# Shaping an antibody against a SirA family protein

The target is a SirA family protein from Actinomycetota, or possibly one domain of it. The binder is an antibody Fv with a heavy chain (HC) and a light chain (LC). Every structure and binding effect here is computed, and nothing has been measured.

Target sequence: MTDNVLTVDCSGLSCPEPALAAKKALTSTKSGIVEVLVDSTTSRDNVLRAGKRACWAGEALERDEGGFRVVFRK

Starting design: VH: QVQLVESGGGLVKPGGSLRLSCAASGFTFSKTTMNWVRQAPGKGLEWVGRIRSKSFGGTTDHAAPVKGRFAISRDDSENTLYLQMNSLKTEDTAVYYCTTDGIGRYRSPGPPFLVWGQGTMVTVSS VL: DIQMTQSPSSLSASVGDRVTITCRAGQSIIIYLNWYQQKPGKAPKLLIYASNVLESGVPSRFSGSGSGTDFTLTISSLQREDFATYYCQQNARGYSFGGGTKVEIK

The two are predicted to dock like this:
Amino acid sequence: MTDNVLTVDCSGLSCPEPALAAKKALTSTKSGIVEVLVDSTTSRDNVLRAGKRACWAGEALERDEGGFRVVFRK
Amino acid sequence: QVQLVESGGGLVKPGGSLRLSCAASGFTFSKTTMNWVRQAPGKGLEWVGRIRSKSFGGTTDHAAPVKGRFAISRDDSENTLYLQMNSLKTEDTAVYYCTTDGIGRYRSPGPPFLVWGQGTMVTVSS
Amino acid sequence: DIQMTQSPSSLSASVGDRVTITCRAGQSIIIYLNWYQQKPGKAPKLLIYASNVLESGVPSRFSGSGSGTDFTLTISSLQREDFATYYCQQNARGYSFGGGTKVEIK
Repeated sequence: MTDNVLTVDCSGLSCPEPALAAKKALTSTKSGIVEVLVDSTTSRDNVLRAGKRACWAGEALERDEGGFRVVFRK
Repeated sequence: QVQLVESGGGLVKPGGSLRLSCAASGFTFSKTTMNWVRQAPGKGLEWVGRIRSKSFGGTTDHAAPVKGRFAISRDDSENTLYLQMNSLKTEDTAVYYCTTDGIGRYRSPGPPFLVWGQGTMVTVSS
Repeated sequence: DIQMTQSPSSLSASVGDRVTITCRAGQSIIIYLNWYQQKPGKAPKLLIYASNVLESGVPSRFSGSGSGTDFTLTISSLQREDFATYYCQQNARGYSFGGGTKVEIK
């Protein structure tokens, strides 16, 4: 089953690993939804920036267990 | 075949206690976050709580109406989810479902509820 | 605890009609909105997740739309087997359900 949501779990990773993983996922994905899970506000902002540079509109939401979901849709 | 089977429902008086079980099969239970959802007769769905897999710390969250009265636990060796319900009130009367994305393609924390059991009825009545 | 307001609470429609059900979140949930169908005496069934992604095996007459706070489930041509209650549910911060919409076929 193929779905339109790709989740990149960057929990436990530190800078620059989340932004690098996000960039790789966004540049290899033509369309759909990419969700990146990060632990810090720094990683959240870096992932958002990586998405903007890859021409994906992104938005972040704080997770219940701490950390953030950064969601891109194209 | 993925399957969830709830048991342990019944009639109990207000202030009483009851323990529900959910037997799981057909997926890797120990790696799966599990949920309880309830539905009062003729009413809507209400999330009750969750217990995360051990890899996510095995922690629990509960909805406000049940905090301090209900406790969720799991036995990964028996593939079983539990709901301990204490200090029961008449408003706790409902069908109780266990749910999981269990085998789902959606691996994010907080996934949609893909797999559901058939439910077990709890009636709290004086 | 994100409040979910679903409307209408019930509706009656004929086979072939286009049916629209709405769901409003009390705060932004981005795309984290799911739709479930529940027939009498049965457990709910996932129809749509992430606002508009159709779950495998769900007929294409079902569609979802929206982001942020306002979401819609549409059944483009209602069938007899679509008699059911439909629930929205957010999974952005914890879980909460809308109050449900009962669809009756006339």

Numbering runs sequentially along each chain, without an antibody scheme. Binder residues are marked HC or LC, and all others belong to the target.

At the start, the light chain makes most of the contacts. In CDR-L1, LC Ile30 rests on target Glu59 and Val71, and LC Ile31 on Ile33, Val71 and Arg73. LC Tyr32 hydrogen-bonds to Glu35 and lies against Leu61, Arg69 and Val71. Backbone hydrogen bonds link LC Ala50 to Arg73, LC Asn91 to Arg69 and LC Gly94 to Asp64. HC Arg50 forms a salt bridge with Asp64, and HC Ser108 hydrogen-bonds to Glu35.

Each step modifies the best design so far and is compared with it.

## Step 1

Q: What happens with HC p.Gly110Val, LC p.Tyr32His and LC p.Ala92Glu?

A: The result is a large predicted loss. No reliable pose emerges, so the new contacts are unknown. Histidine may be too short to reproduce the packing of LC Tyr32 and its bond to Glu35. LC Ala92 and HC Gly110 only brushed Arg69, but larger residues could crowd it. The starting design stays.

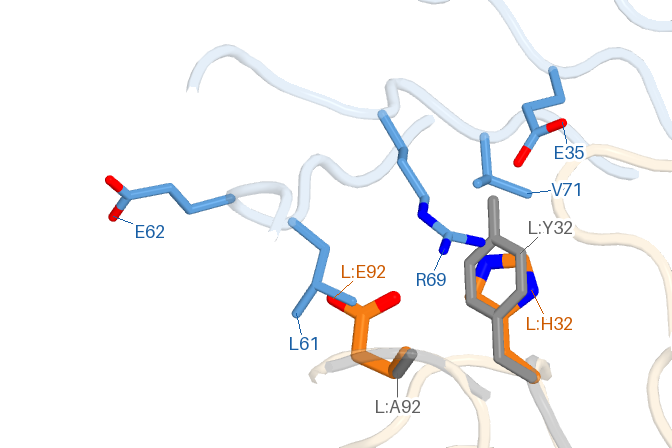
LC p.Tyr32His and p.Ala92Glu are overlaid on the earlier pose near target Glu35, Leu61 and Arg69, with old side chains gray, new ones orange and target residues blue. These views use one predicted model apiece and draw its polar contacts as dashes; some don't hold up in repeat predictions, and the text doesn't count them.

## Step 2

Q: How does the design respond to HC p.Arg105Ile and LC p.Tyr49His?

A: Predicted affinity falls, and the pose becomes uncertain. HC Arg105, in CDR-H3, had no stable contact, and framework residue LC Tyr49 only grazed Val5. These contacts do not explain the loss. Both changes are dropped.

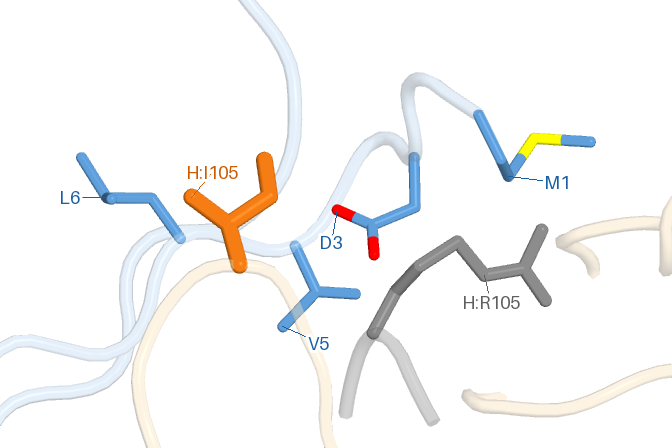
HC p.Arg105Ile is overlaid on the earlier pose near target Asp3, Val5 and Leu6.

## Step 3

Q: What comes of HC p.Phe56Ile, HC p.Pro111Phe and LC p.Asn52Thr?

A: Together they are predicted to improve binding. HC position 56 remains free of steady contacts, while HC Phe111 lightly touches Thr7, which proline did not. LC Thr52 grazes Met1, Asp3 and Ile33 as well as Arg73. Elsewhere, LC Val53 settles against Asp3 and LC Arg93 gains a salt bridge to Asp64, so the benefit may be indirect. All three changes carry forward.

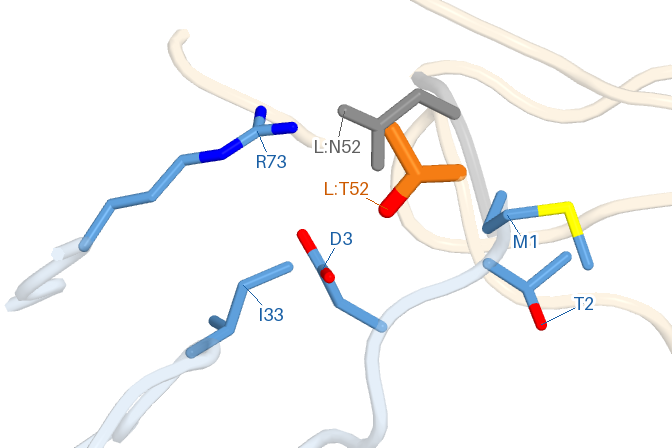
LC p.Asn52Thr is shown with target Met1, Asp3, Ile33 and Arg73.

## Step 4

Q: Where do HC p.Arg52Leu and LC p.Ile31Tyr lead?

A: They are predicted to impair binding severely, and no dependable pose remains. LC Ile31 fitted against Ile33, Val71 and Arg73, where a long aromatic side chain may sit poorly. HC Arg52, in CDR-H2, only skimmed Glu65, but leucine removes a positive charge near that acid. Neither change is kept.

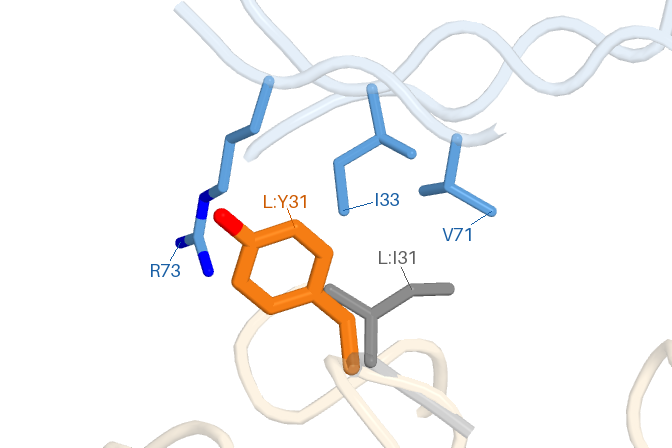
LC p.Ile31Tyr is shown with target Ile33, Val71 and Arg73.

## Step 5

Q: What is the effect of LC p.Ser28Pro and LC p.Arg93Leu?

A: Predicted binding is about the same. LC position 28 gives up a faint contact with Glu59, and LC Leu93 merely brushes Asp64 where arginine formed a salt bridge. The bond from HC Ser108 to Glu35 also goes, suggesting that neither polar link is essential here. The pair is not adopted.

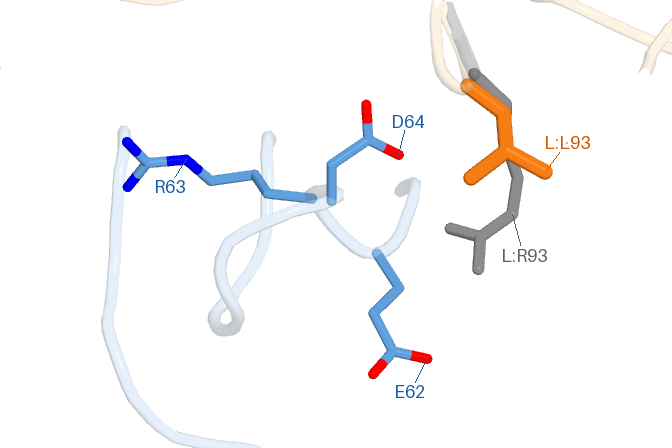
LC p.Arg93Leu is shown with target Glu62, Arg63 and Asp64.

## Step 6

Q: How do LC p.Ile31Pro, LC p.Tyr32Phe and LC p.Val53Leu fare?

A: Predicted affinity falls sharply, with no trustworthy pose. Proline constrains the backbone where LC Ile31 met Val71, and phenylalanine lacks the hydroxyl that LC Tyr32 can offer Glu35. Leucine adds bulk where LC Val53 lay against Asp3 and Asn4. Any of these could matter, and all are discarded.

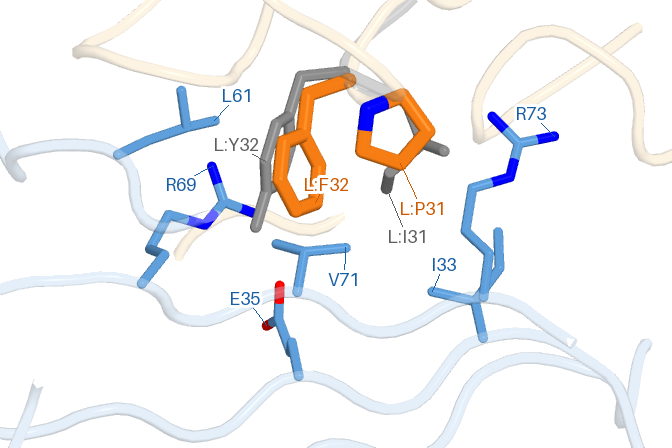
LC p.Tyr32Phe and p.Ile31Pro are shown with target Ile33, Glu35, Val71 and Arg73.

## Step 7

Q: What follows from HC p.Phe113Glu and LC p.Gly94Arg?

A: This pair gives a predicted gain. HC position 113 has no steady contact before or after. LC Arg94 keeps glycine's backbone hydrogen bond to Asp64, and its charge may suit that acidic loop, although no salt bridge appears.

New packing joins HC Tyr106 to Thr7, HC Arg107 to Leu6 and LC Ile30 to Ala60. This may outweigh the loss of hydrogen bonds from HC Ser108 to Glu35 and from the LC Ala92 backbone to Arg69. Both changes carry forward.

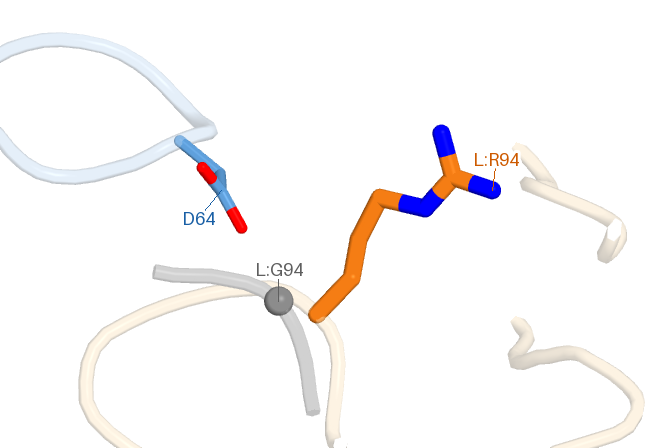
LC p.Gly94Arg is shown with target Asp64.

## Step 8

Q: What do HC p.Tyr106Leu and LC p.Ser28Thr do?

A: They leave predicted affinity essentially level. HC Leu106 grazes Val5 instead of resting on Thr7, and HC Arg107 loses its packing with Leu6. LC Thr28, like serine, only skims Glu59 and Leu61. The tyrosine ring appears dispensable, but the best design so far stands.

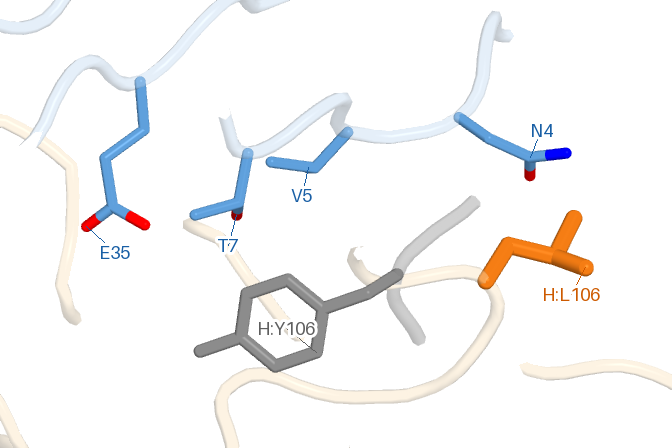
HC p.Tyr106Leu is shown with target Asn4, Val5 and Thr7.

## Step 9

Q: What results from HC p.Arg50Asn and LC p.Ala92Asp?

A: A large predicted loss follows, and the pose cannot be placed with confidence. Short, neutral asparagine cannot replace the salt bridge from HC Arg50 to Asp64. LC Ala92 lightly touched Leu61 and Arg69, and an acid may be awkward beside the leucine, echoing step 1. Both changes are set aside.

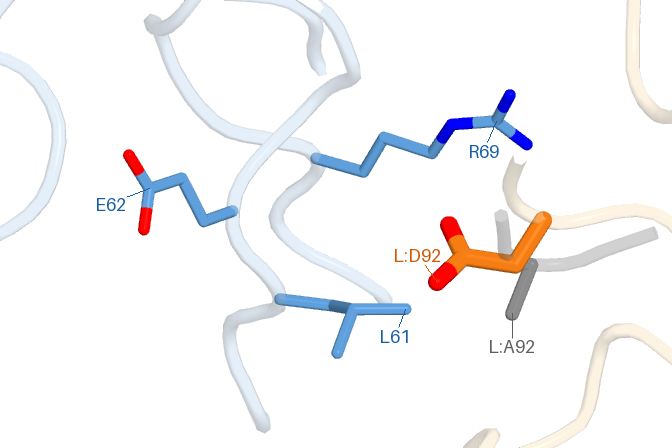
LC p.Ala92Asp is shown with target Leu61, Glu62 and Arg69.

## Step 10

Q: How does binding respond to LC p.Tyr49His and LC p.Val53His?

A: They are predicted to diminish it. LC Tyr49 now hydrogen-bonds to the Asp3 backbone, whereas histidine only brushes Val5, perhaps for lack of reach. LC His53 retains valine's contact with Asp3 and adds Ile33, which does not rescue the pair. Neither is retained.

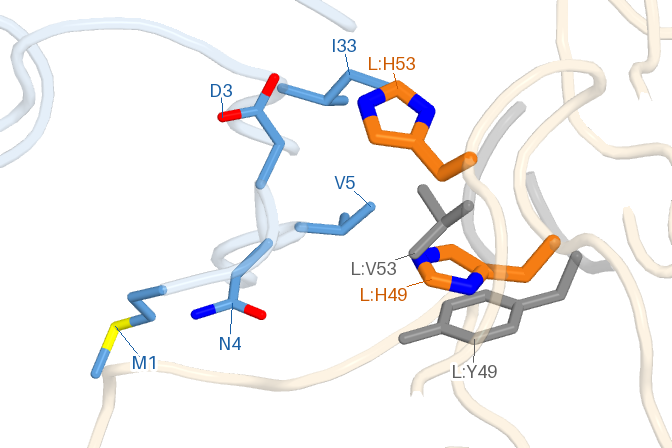
LC p.Val53His and p.Tyr49His are shown with target Asp3, Val5 and Ile33.

## Step 11

Q: What happens with HC p.Tyr106Gly and LC p.Thr52Glu?

A: Predicted binding holds roughly steady. HC Gly106 trades packing on Thr7 for faint contacts with Asp3 and Val5, and HC Arg107 again comes off Leu6. LC position 52 shifts from grazing Arg73 to grazing Ile33, forming no salt bridge. Both positions seem tolerant, though the changes are not taken up.

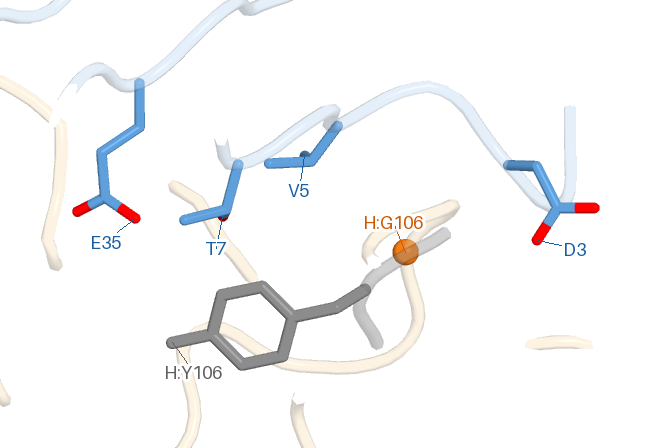
HC p.Tyr106Gly is shown with target Asp3, Val5 and Thr7.

## Step 12

Q: What is the outcome of HC p.Arg50Tyr, HC p.Arg52Glu and HC p.Tyr106Gln?

A: The trio is predicted to impair binding. HC Tyr50 rests on Asp64 without arginine's salt bridge, and HC Glu52 presses a negative charge against Glu65. LC Arg93 also loses a hydrogen bond to the Glu62 backbone. HC Gln106 hydrogen-bonds to Thr7 where tyrosine packed. Since that position has tolerated other residues, the poorer charge match is the likelier cause. All three are dropped.

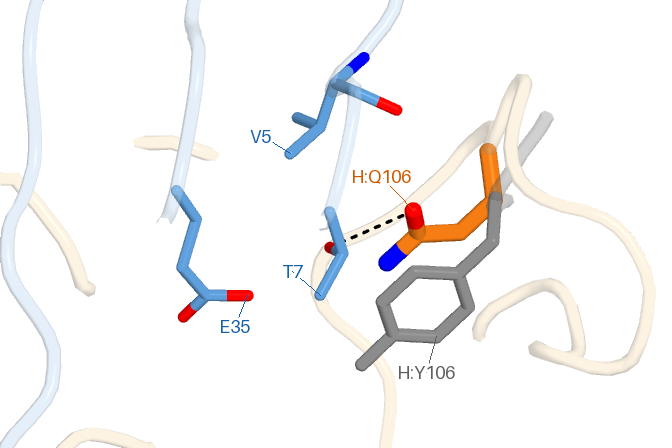
HC p.Tyr106Gln is shown with target Val5, Thr7 and Glu35.

## Step 13

Q: Where do HC p.Ile56Lys and HC p.Ser108Leu take the design?

A: Predicted affinity rises. HC Ser108 only brushed Thr7, whereas leucine nestles against Leu6, a natural hydrophobic pairing. Backbone hydrogen bonds form from HC Tyr106 to Asn4 and from LC Ala92 to Arg69. HC Lys56 exchanges a faint contact with Glu65 for a potentially repulsive position near Arg63. The packing and new bonds plausibly explain the gain, though neither change is tested alone. Both carry forward.

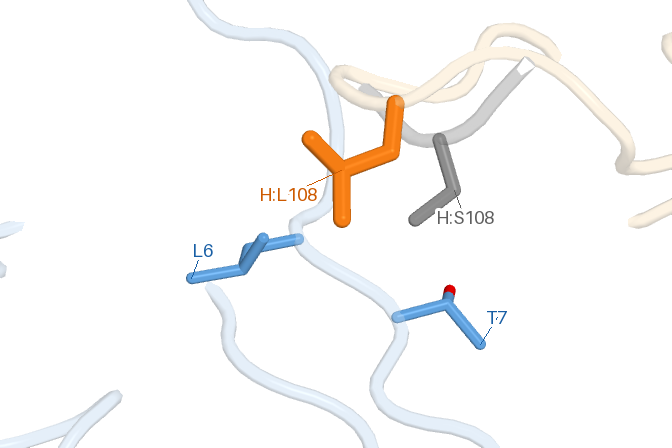
HC p.Ser108Leu is shown with target Leu6 and Thr7.

## Step 14

Q: What comes of HC p.Arg52Glu and LC p.Arg94Leu?

A: They are predicted to diminish binding greatly. HC Arg52 lightly touched Asp64 and Glu65, and glutamate again puts like charges together at Glu65. LC Leu94 packs against Asp64 and bonds to it through the backbone, where arginine now only grazes it. Removing two positive charges beside this acidic loop probably outweighs the closer contact. The pair is rejected.

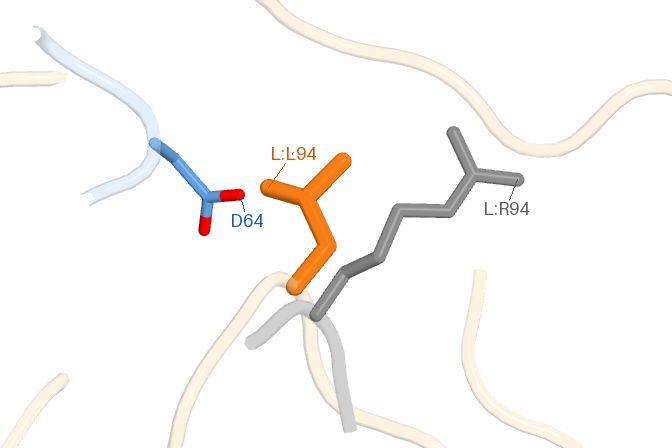
LC p.Arg94Leu is shown with target Asp64.

## Step 15

Q: How do HC p.Arg52Lys and LC p.Ile31Tyr play out?

A: The predicted loss is large. HC Lys52 turns a light touch into a salt bridge with Glu65, LC Tyr31 meets Val71 and Arg73 as isoleucine did, and LC Thr52 gains a hydrogen bond to Arg73.

However, LC Tyr32 loses its packing on Glu35, and backbone bonds from LC Asn91 to Arg69 and from HC Tyr106 to Asn4 disappear. The bulkier ring may unsettle the surrounding interface, though lysine could contribute. Neither change stays.

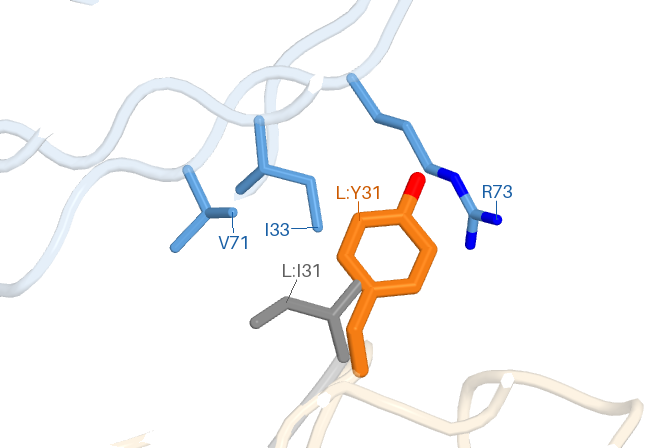
LC p.Ile31Tyr is shown with target Ile33, Val71 and Arg73.

## Step 16

Q: What is the effect of HC p.Arg50Asn and HC p.Arg105Ile?

A: Predicted affinity falls. HC Asn50 loses arginine's hold on Asp64. HC Arg52 takes over the salt bridge, but acidic HC Asp61 also draws near Asp64.

HC Ile105 packs against Val5, Ile33 and Glu35, where arginine only skimmed Asn4 and Val5. Meanwhile, HC Ile103 leaves Val5, HC Arg107 loses its backbone bond to Val5, and the HC Tyr106 backbone switches from Asn4 to Thr7. The added packing may come at the expense of the loop's alignment. Both changes are discarded.

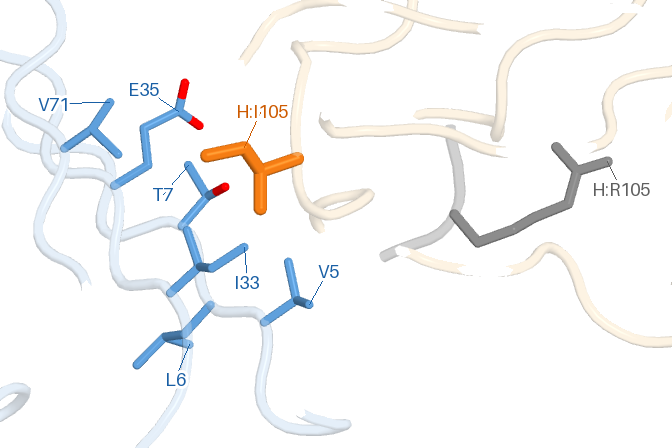
HC p.Arg105Ile is shown near target Val5, Ile33 and Glu35, with the old binder overlaid on the new pose.

## Step 17

Q: What follows from HC p.Phe111Pro and LC p.Tyr49His?

A: They are predicted to impair binding heavily. HC Phe111 now covers Thr7 and Asp9, while proline makes no steady contact. LC His49 only brushes Val5, losing tyrosine's hydrogen bond to Asn4. HC Ile103 and HC Arg107 lose their links to Val5, and HC Tyr106 its bond to Asn4. The two aromatic residues may help seat CDR-H3 along this stretch. Neither change is kept.

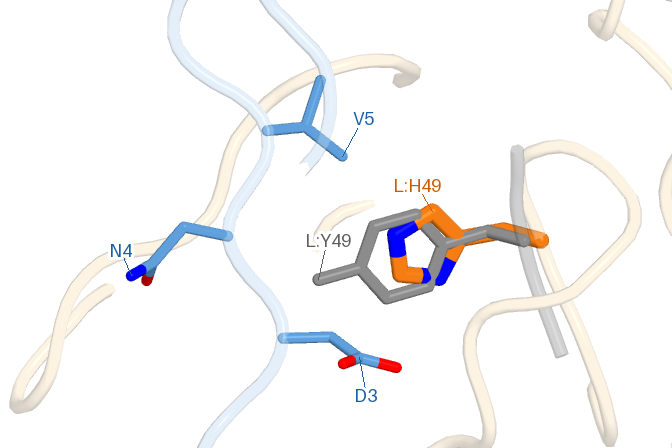
LC p.Tyr49His is shown with target Asp3, Asn4 and Val5.

## The best design and what the target wants

The best design comes from step 13, with a confidently modelled interface and a large predicted gain over the start. It carries HC p.Phe56Lys, p.Ser108Leu, p.Pro111Phe and p.Phe113Glu, with LC p.Asn52Thr and p.Gly94Arg.

Final design: VH: QVQLVESGGGLVKPGGSLRLSCAASGFTFSKTTMNWVRQAPGKGLEWVGRIRSKSKGGTTDHAAPVKGRFAISRDDSENTLYLQMNSLKTEDTAVYYCTTDGIGRYRLPGFPELVWGQGTMVTVSS VL: DIQMTQSPSSLSASVGDRVTITCRAGQSIIIYLNWYQQKPGKAPKLLIYASTVLESGVPSRFSGSGSGTDFTLTISSLQREDFATYYCQQNARRYSFGGGTKVEIK

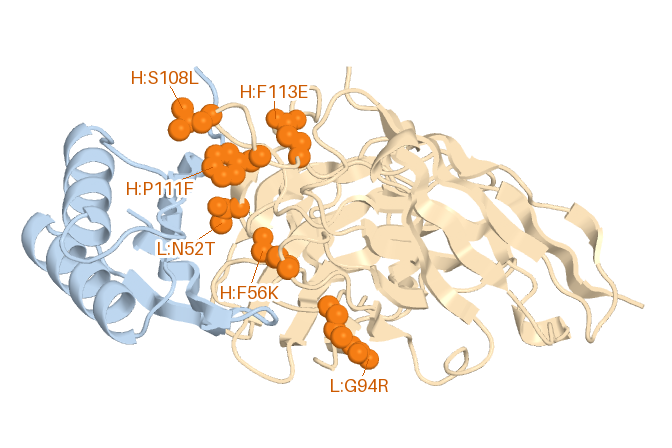
The final complex shows the target in pale blue, the binder in pale orange and side chains that differ from the start as orange spheres.

Because changes always came in groups, preferences at single positions are inferences. On the target strands around Val71, the predictions favor branched hydrophobic residues at LC 30 and 31, and tyrosine at LC 32 to combine packing with a bond to Glu35. The backbones of LC Asn91 and LC Ala92 hold Arg69, while LC Ser51 and LC Ser67 hydrogen-bond to Arg73.

At Asp64 and Glu65, they favor positive charge, particularly arginine at HC 50 and 52, and possibly at LC 94. LC Arg93 also bridges to Asp64 but appears replaceable.

Along Asn4 to Asp9, they favor backbone hydrogen bonds from HC 106 and 107, hydrophobic packing from HC Ile103, HC Leu108 and HC Phe111, and the reach of LC Tyr49. Side chains at HC 106, LC 28 and LC 52 seem more forgiving.

The predictions argue against tyrosine or proline at LC 31, histidine at LC 49, isoleucine at HC 105, and acids at HC 52 or LC 92. They also disfavor gaining one local contact at the cost of the backbone bonds around it.